# Changing an antibody Fv against a bacterial thermonuclease family protein

Target sequence: MSSTAPSNSENDLYTYKAKITSVYDGDTVTANVDLGFKTWAHGEKIRLYRINTPEVRGVERPQGLISRDWLREKLMDKEVLIRTVRDKKGKYGRYLAEIFLDGVNINEQLVEEGLAEYKEY

Starting Fv, numbered sequentially along each chain: VH: EVKLVESGGGLVKPGGSLKLSCAASGFTFSSYAMSWVRQSPEKRLEWVAEVGFIRNRKYYPDTVTGRFTISRDNAKNILYLEMSSLRSEDTAMYYCTRTAQLKILVRVFDYWGQGTLVTVSA VL: DILLTQSPASLSASVGETVTITCRASENAGFFIAWYQQKQGKSPQLLVYNVDELLEGVPSRFSGSGSDTQFSLKINTLQPEDFGTYYCQHYFLRRYTFGGGTKLEIK

Folding the sequences together gives this model.
């Protein structure tokens, strides 16, 4: 049931349905984002907010592939909710976001599984 | 100083039940995964339960699944292990351990209590 | 699950000697090997993780090495406090498997 005055919470305005279409590494994915009103943003790069995973290139590659492959199995081709941080792209052209699959915060789950660590700013 | 102190061990008959406790101090208990690891009379080590710290998810090997329940009380800094349907092969020293994530993909048992002895005998 | 076989099962050595304990895995264990020390009547204590990284406070006379299926713990210049039982461990996510142990006794 909606009210006559919509909520002005910033989090409510920046939560979208999306379908994950690729997983580059354990903290970077690509999604098709449903903006509502029959409008979609295709191929949006999403960086998982507040976490870091090992690089998929260089000396960390074996560890990076483990985190990536877990995330691929979890999210590839799945419908999710994304909650963006300030709804803007960072310096690498990626949105910072939390990803929810069936009510579970995947950013948090990666940390609990030992596949990621929290990143301090 | 990290301290883990187990209690609740004892002698039980096969099919019986026990509840072990582990009092934790010297660290932020709610920020760490916690585990139980047992050591048989033959000195073999076996992990038997873990509880996470973000969502308090519980994990067990097949050897104890359905018989053991790990839990934690973060307000009291106590870890528990409820054991039921006990068998003679469950006879062991039970250690409370901190499951530390020292870096990504590195989860090890960095602090151990002194243990509490559980003996299952007819 | 991965099977860890430690050798030797027991070893006698004198203070000042250098000893090596081995741990053989039934399949590639990656970098996911730790070593624990258990002194008589005490609980195990973590020494090494990630094959060759020493936990803070562990003396530098301990060193880990290895890859694939073969791993070792070396103790240079044994001290009286080093006698006890040593366990290797494989950890991968929530699969934790211990070796059978190597008892290091004073000669």
């Amino acid at each position: 049931m909606s009210s006559t005055a919509p909520s002005n919470s910033e989090n409510d305005l920046y939560t979208y349905k999306a379908k994950i279409t690729s997983v580059y590494d354990g903290d970077t994915v690509t999604a098709n984002v449903d903006l509502g009103f029959k409008t979609w943003a295709h191929g949006e790069k999403i960086r998982l907010y507040r976490i870091n995973t090992p690089e998929v290139r260089g000396v960390e590659r074996p560890q990076g592939l483990i985190s990536r492959d877990w995330l691929r199995e979890k999210l590839m081709d799945k419908e999710v909710l994304i909650r963006t941080v300030r709804d803007k792209k960072g310096k690498y052209g990626r949105y910072l976001a939390e990803i929810f699959l069936d009510g579970v915060n995947i950013n948090e789950q990666l940390v609990e599984e030992g596949l990621a660590e929290y990143k301090e700013y | 100083e990290v301290k883990l102190v187990e209690s609740g061990g004892g002698l039980v008959k096969p099919g019986g039940s026990l509840k072990l406790s582990c009092a934790a101090s010297g660290f932020t208990f709610s920020s760490y995964a916690m585990s139980w690891v047992r050591q048989s009379p033959e000195k073999r080590l076996e992990w038997v339960a873990e509880v996470g710290f973000i969502r308090n998810r519980k994990y067990y090997p097949d050897t104890v699944t359905g018989r053991f329940t790990i839990s934690r009380d973060n307000a009291k800094n106590i870890l528990y292990l409820e054991m039921s349907s006990l068998r003679s092969e469950d006879t062991a020293m039970y250690y409370c351990t901190r499951t530390a994530q020292l870096k990504i993909l590195v989860r090890v048992f960095d602090y151990w209590g002194q243990g509490t002895l559980v003996t299952v005998s007819a | 699950d991965i099977l860890l076989t430690q050798s030797p099962a027991s070893l006698s050595a004198s203070v000042g000697e250098t000893v090596t304990i081995t741990c053989r895995a039934s399949e590639n264990a990656g970098f996911f090997i730790a070593w624990y020390q258990q002194k008589q009547g005490k609980s195990p204590q973590l020494l090494v993780y990630n094959v060759d990284e020493l936990l803070e406070g562990v003396p530098s006379r301990f060193s880990g090495s290895g890859s694939d299926t073969q791993f070792s713990l070396k103790i240079n210049t044994l001290q009286p406090e080093d006698f006890g039982t040593y366990y290797c461990q494989h950890y991968f996510l929530r699969r934790y498997t211990f070796g059978g142990g190597t008892k290091l006794e004073i000669k």

All structures and binding effects here are computed estimates that only experiments could confirm.

## Design 1: VH L105H

Q: Is the VH L105H variant predicted to strengthen or weaken binding to the target?

A: It is predicted to weaken it. In CDR-H3, L105 rests against target Q63 and I66 and forms a backbone hydrogen bond with target G114. Histidine keeps these, reaches target P54 and L115, and hydrogen-bonds to target S67, although VH I104 loses touch with target T53. The added contacts do not explain the decline; a polar ring may suit this partly hydrophobic spot less well than leucine. The starting Fv remains the working design.

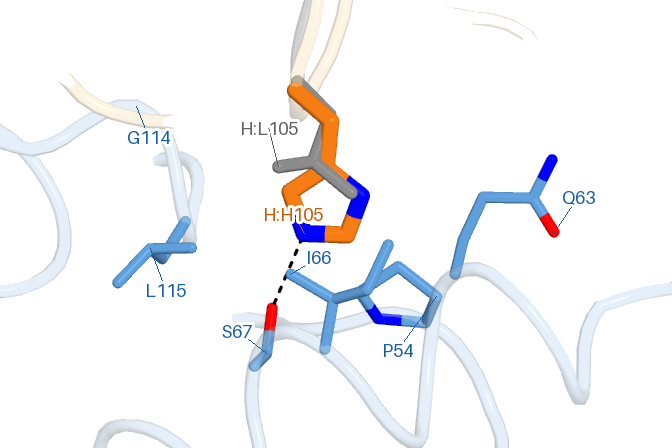
VH L105H, with the old side chain in gray, the new one in orange, and target residues including Q63, I66 and G114 in blue. Throughout, dashed lines are the polar contacts of just the one model drawn; the description keeps to bonds found in a majority of the models.

## Design 2: VL F32M

Q: Would you expect VL F32M to loosen the binder's hold on the target?

A: No, the predicted hold is about the same. F32 in CDR-L1 lies against target I66, which methionine only grazes. Small gains elsewhere, such as VH L105 meeting target L115, may compensate. The change is not kept.

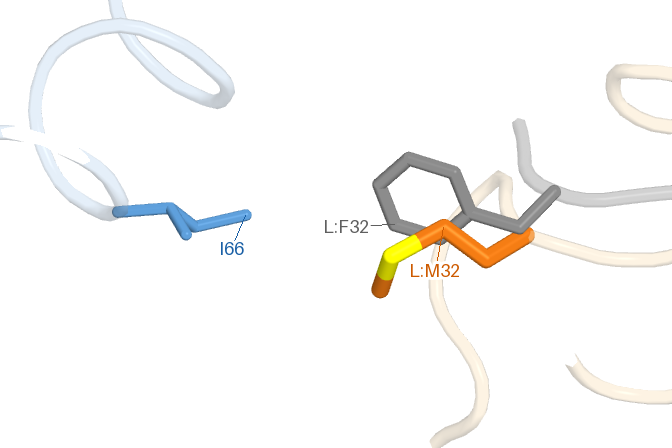
VL F32M beside target I66.

## Design 3: VH I54L

Q: Does VH I54L weaken the interaction between binder and target?

A: No, the modelled interaction is essentially unaffected. I54 in CDR-H2 sits against E108, V111 and E112 on a target helix. Leucine gives up V111, keeps both glutamates and adds a hydrogen bond from its backbone to E112. Its similar size and hydrophobicity probably make it a fair substitute. The working design keeps isoleucine.

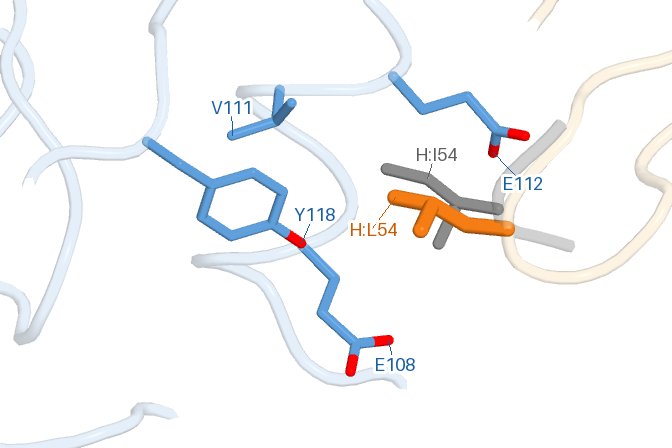
VH I54L with target E108, V111, E112 and Y118.

## Design 4: VH I54A/L105F

Q: VH I54A/L105F would impair recognition of the target. True?

A: True, predicted recognition is severely impaired. The complex cannot be modelled reliably, so the new contacts are unknown. Alanine removes most of the side chain that met target E108, V111 and E112, while phenylalanine may crowd target Q63 and I66. Either change or both could be responsible, and neither is kept.

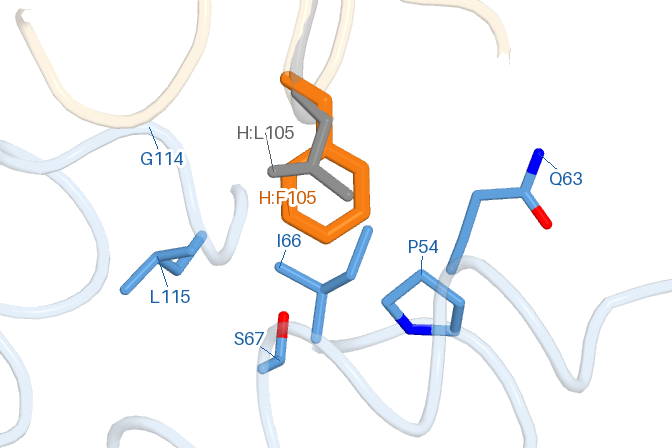
VH L105F with nearby target residues including Q63, I66, G114 and L115.

## Design 5: VH I54K/L105S

Q: Is the VH I54K/L105S variant predicted to bind more tightly than the working design?

A: No, far less tightly, and no dependable binding arrangement emerges. Lysine might seem a match for target E108 and E112, but the pair replaces hydrophobic side chains that touched target V111 and I66 with polar ones. That plausibly costs packing, though the two effects cannot be separated. Both changes are dropped.

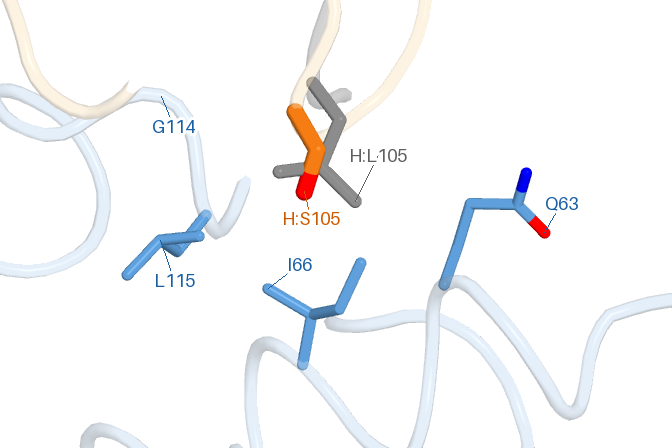
VH L105S with target Q63, I66, G114 and L115.

## Design 6: VH N56Y/Y59F

Q: Is VH N56Y/Y59F predicted to strengthen or weaken binding?

A: Neither; predicted binding stays about the same. Residue 56 of CDR-H2 only brushes target E112, whether asparagine or tyrosine. VH Y59 has a faint contact with target E113, which phenylalanine does not maintain. These side chains seem too peripheral here to matter much, and the working design stays as it is.

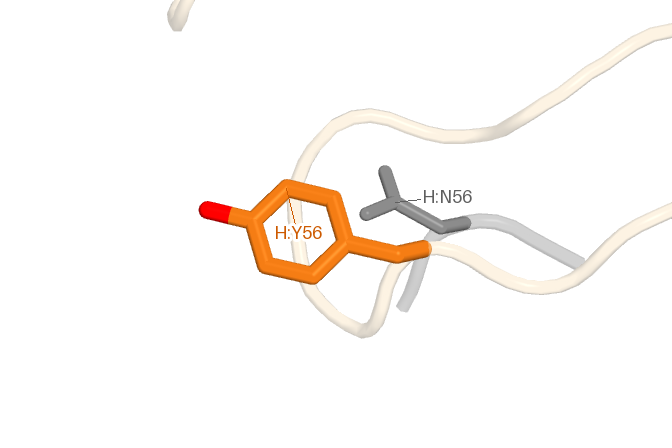
VH N56Y, with no target residue close enough to be drawn.

## Design 7: VL G30M

Q: Would you expect VL G30M to loosen the binder's hold?

A: No, it is predicted to tighten it. Glycine at this CDR-L1 position makes no lasting contact, whereas methionine reaches target I66, joining VL F32, VL F92 and VH L105 around that helix residue. VL F31 also meets target Q63, and VH R57 settles against target E112. Covering more of a hydrophobic side chain is a likely source of the gain. This becomes the working design.

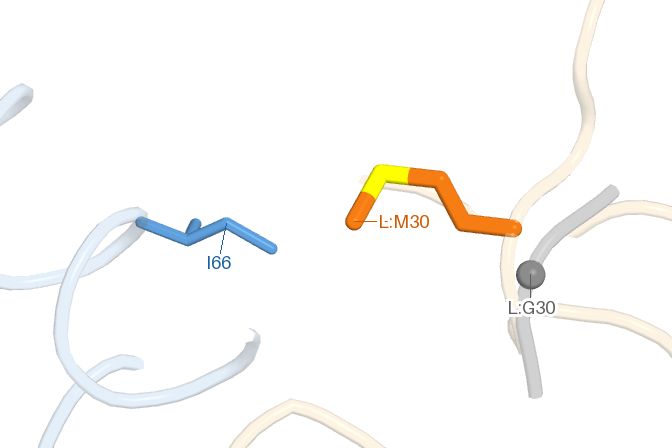
VL G30M next to target I66.

## Design 8: VH Y59W

Q: Does VH Y59W weaken the interaction?

A: No, the computed interaction hardly changes. Tyrosine skims target E112 and E113, and the larger tryptophan leans more fully on E112 alone. Extra aromatic surface appears to earn little at this acidic edge, so tyrosine stays.

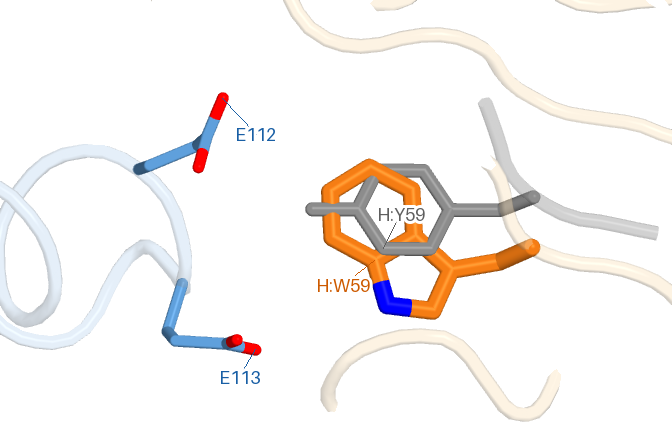
VH Y59W with target E112 and E113.

## Design 9: VH I54N/I104K

Q: VH I54N/I104K would impair recognition of the target. True?

A: True, predicted recognition falls sharply, leaving no trustworthy model of the complex. I104 in CDR-H3 normally nestles among target loop residues T53, P54, L115, A116 and E117. Lysine may bury a charge there, while asparagine removes the hydrophobic side chain beside target V111. The loss cannot be assigned to either change alone, and both are discarded.

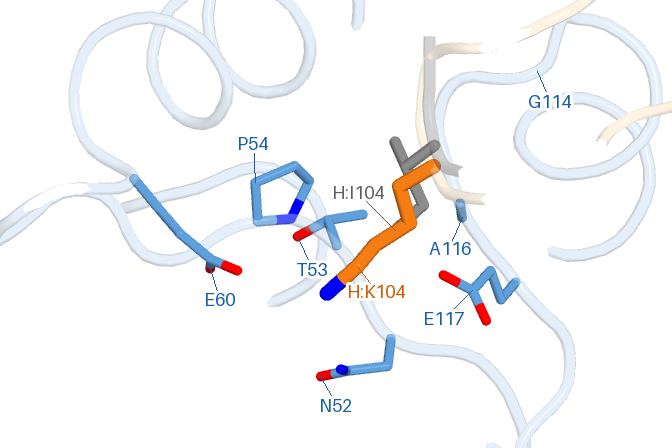
VH I104K among target residues including T53, P54, A116 and E117.

## Design 10: VH R55F with VL R94K

Q: Is the variant with VH R55F and VL R94K predicted to bind more tightly than the working design?

A: Yes, more tightly. In CDR-H2, R55 forms a salt bridge with target E108. Phenylalanine instead spreads across target V104, E108, Q109 and E112, and the backbones of VH residues 53, 54 and 55 now hydrogen-bond to E112. In CDR-L3, lysine preserves R94's hydrogen bond to the target E112 backbone, but the salt bridge with target E113 becomes a simple contact. VH Y59 gains a hydrogen bond to E113.

Broader packing and a better-seated CDR-H2 may outweigh the lost charge pairs, though neither change can be credited alone. Both enter the working design.

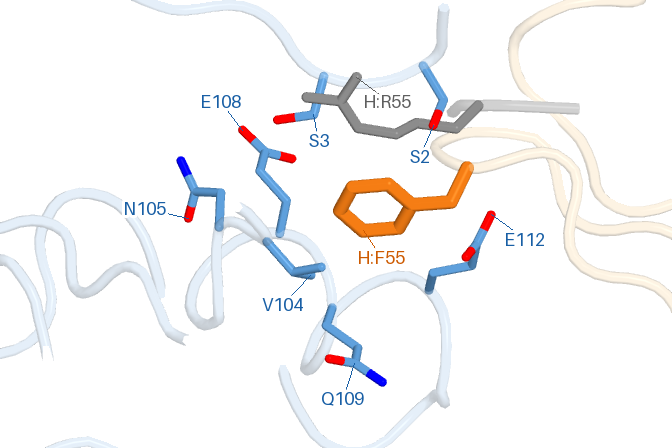
VH R55F with target residues including V104, E108, Q109 and E112.

## Design 11: VH F53Y/I104Y

Q: Is VH F53Y/I104Y predicted to strengthen or weaken binding?

A: It is predicted to weaken it. VH residue 53 keeps its backbone hydrogen bond to target E112. Tyrosine at VH 104 reaches target N52 and hydrogen-bonds to target E60 and E117, but loses target L115. Nearby, VH Q101 loses its contact with target G114 and its hydrogen bond to the target A116 backbone. The larger ring may displace CDR-H3, although F53Y could also contribute. Neither change is kept.

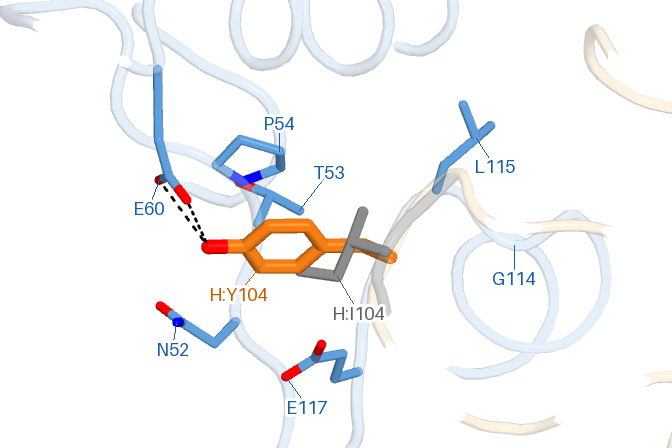
VH I104Y with target residues including N52, P54, E60 and E117.

## Design 12: VH N56L

Q: Would you expect VH N56L to loosen the binder's hold?

A: No, the predicted hold is virtually unchanged. In the working design, VH N56 hydrogen-bonds to target E112 through its backbone, and leucine does the same. This probably explains why the side chain matters so little. Asparagine stays.

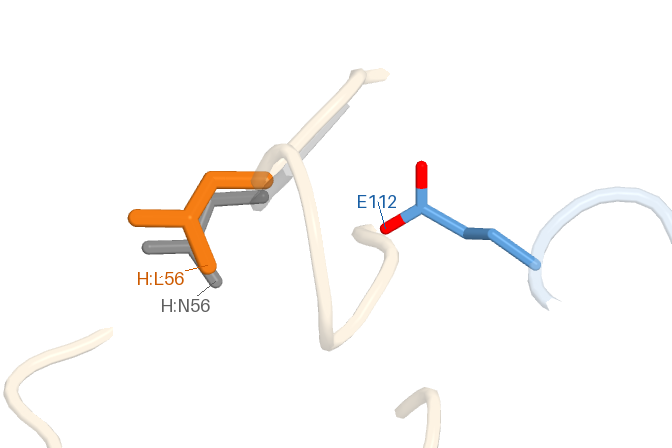
VH N56L near target E112.

## Design 13: VH I54T

Q: Does VH I54T weaken the interaction?

A: Yes, it weakens the modelled interaction. Threonine retains the backbone hydrogen bond to target E112 but loses isoleucine's packing against target E108, V111 and E112. Given that leucine is tolerated, this single change suggests that the position needs a sizeable hydrophobic side chain. The working design keeps I54.

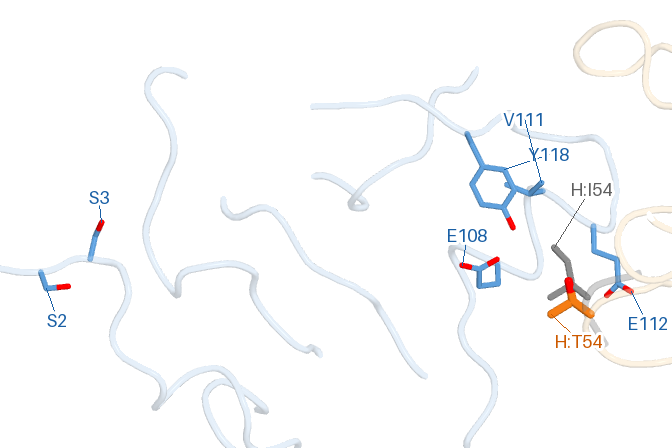
VH I54T with target residues including E108, V111 and E112.

## Design 14: VH R107T

Q: VH R107T would impair recognition of the target. True?

A: Not true; recognition is predicted to improve. R107 in CDR-H3 hydrogen-bonds to the target E112 backbone, while threonine has no persistent target contact. Meanwhile, VH F55 reaches target N105, VH R57 rests on target E112, and VH Y59 lies against target E113. Removing a long side chain may let CDR-H2 settle closer, but the contacts at 107 do not themselves explain the gain. The change is kept.

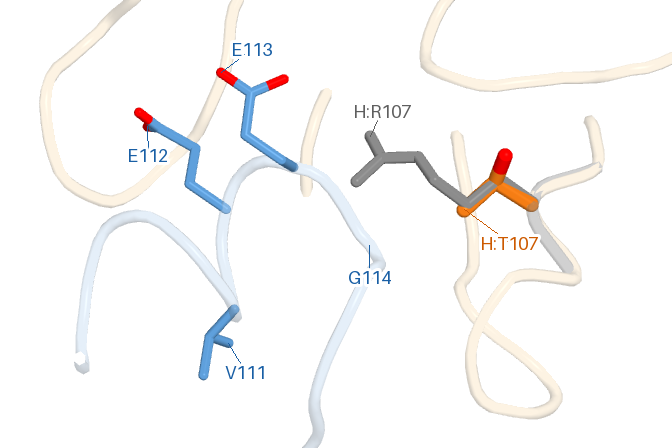
VH R107T with target V111, E112, E113 and G114.

## The resulting Fv

Design 14 is the best overall, combining VH R55F/R107T with VL G30M/R94K. Its interface is modelled with confidence, and its predicted binding is far better than that of the starting Fv.

Final sequence: VH: EVKLVESGGGLVKPGGSLKLSCAASGFTFSSYAMSWVRQSPEKRLEWVAEVGFIFNRKYYPDTVTGRFTISRDNAKNILYLEMSSLRSEDTAMYYCTRTAQLKILVTVFDYWGQGTLVTVSA VL: DILLTQSPASLSASVGETVTITCRASENAMFFIAWYQQKQGKSPQLLVYNVDELLEGVPSRFSGSGSDTQFSLKINTLQPEDFGTYYCQHYFLKRYTFGGGTKLEIK

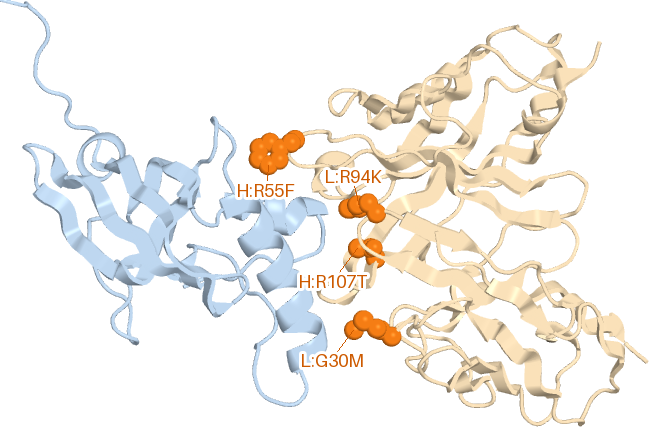
The final complex, with the target in pale blue, the binder in pale orange and the side chains that differ from the start as orange spheres.

## What this target wants from a binder

Along the target helix bearing E108, V111 and E112, the predictions favor hydrophobic packing: isoleucine or leucine at VH 54, and phenylalanine at VH 55, tested only together with VL K94. Target E112 is the hub for hydrogen bonds from the CDR-H2 backbone and VL K94, and it forms a salt bridge with VH R57. Even on this acidic surface, an arginine is not always worth keeping, and threonine is preferred at VH 107.

Around target I66, the predictions favor a hydrophobic cluster of VH L105 with VL M30, F32 and F92. On the neighbouring target loops, the best design retains VH I104 against P54 and L115, and the hydrogen bonds from VH Q101 and L105 to the backbones of target A116 and G114. VH 56, VH 59 and VL 32 tolerate the substitutions tried.

The predictions argue against threonine at VH 54 and histidine at VH 105. Other small or polar residues at VH 54, and other replacements at VH 104 or 105, also look risky, though that evidence comes only from paired changes.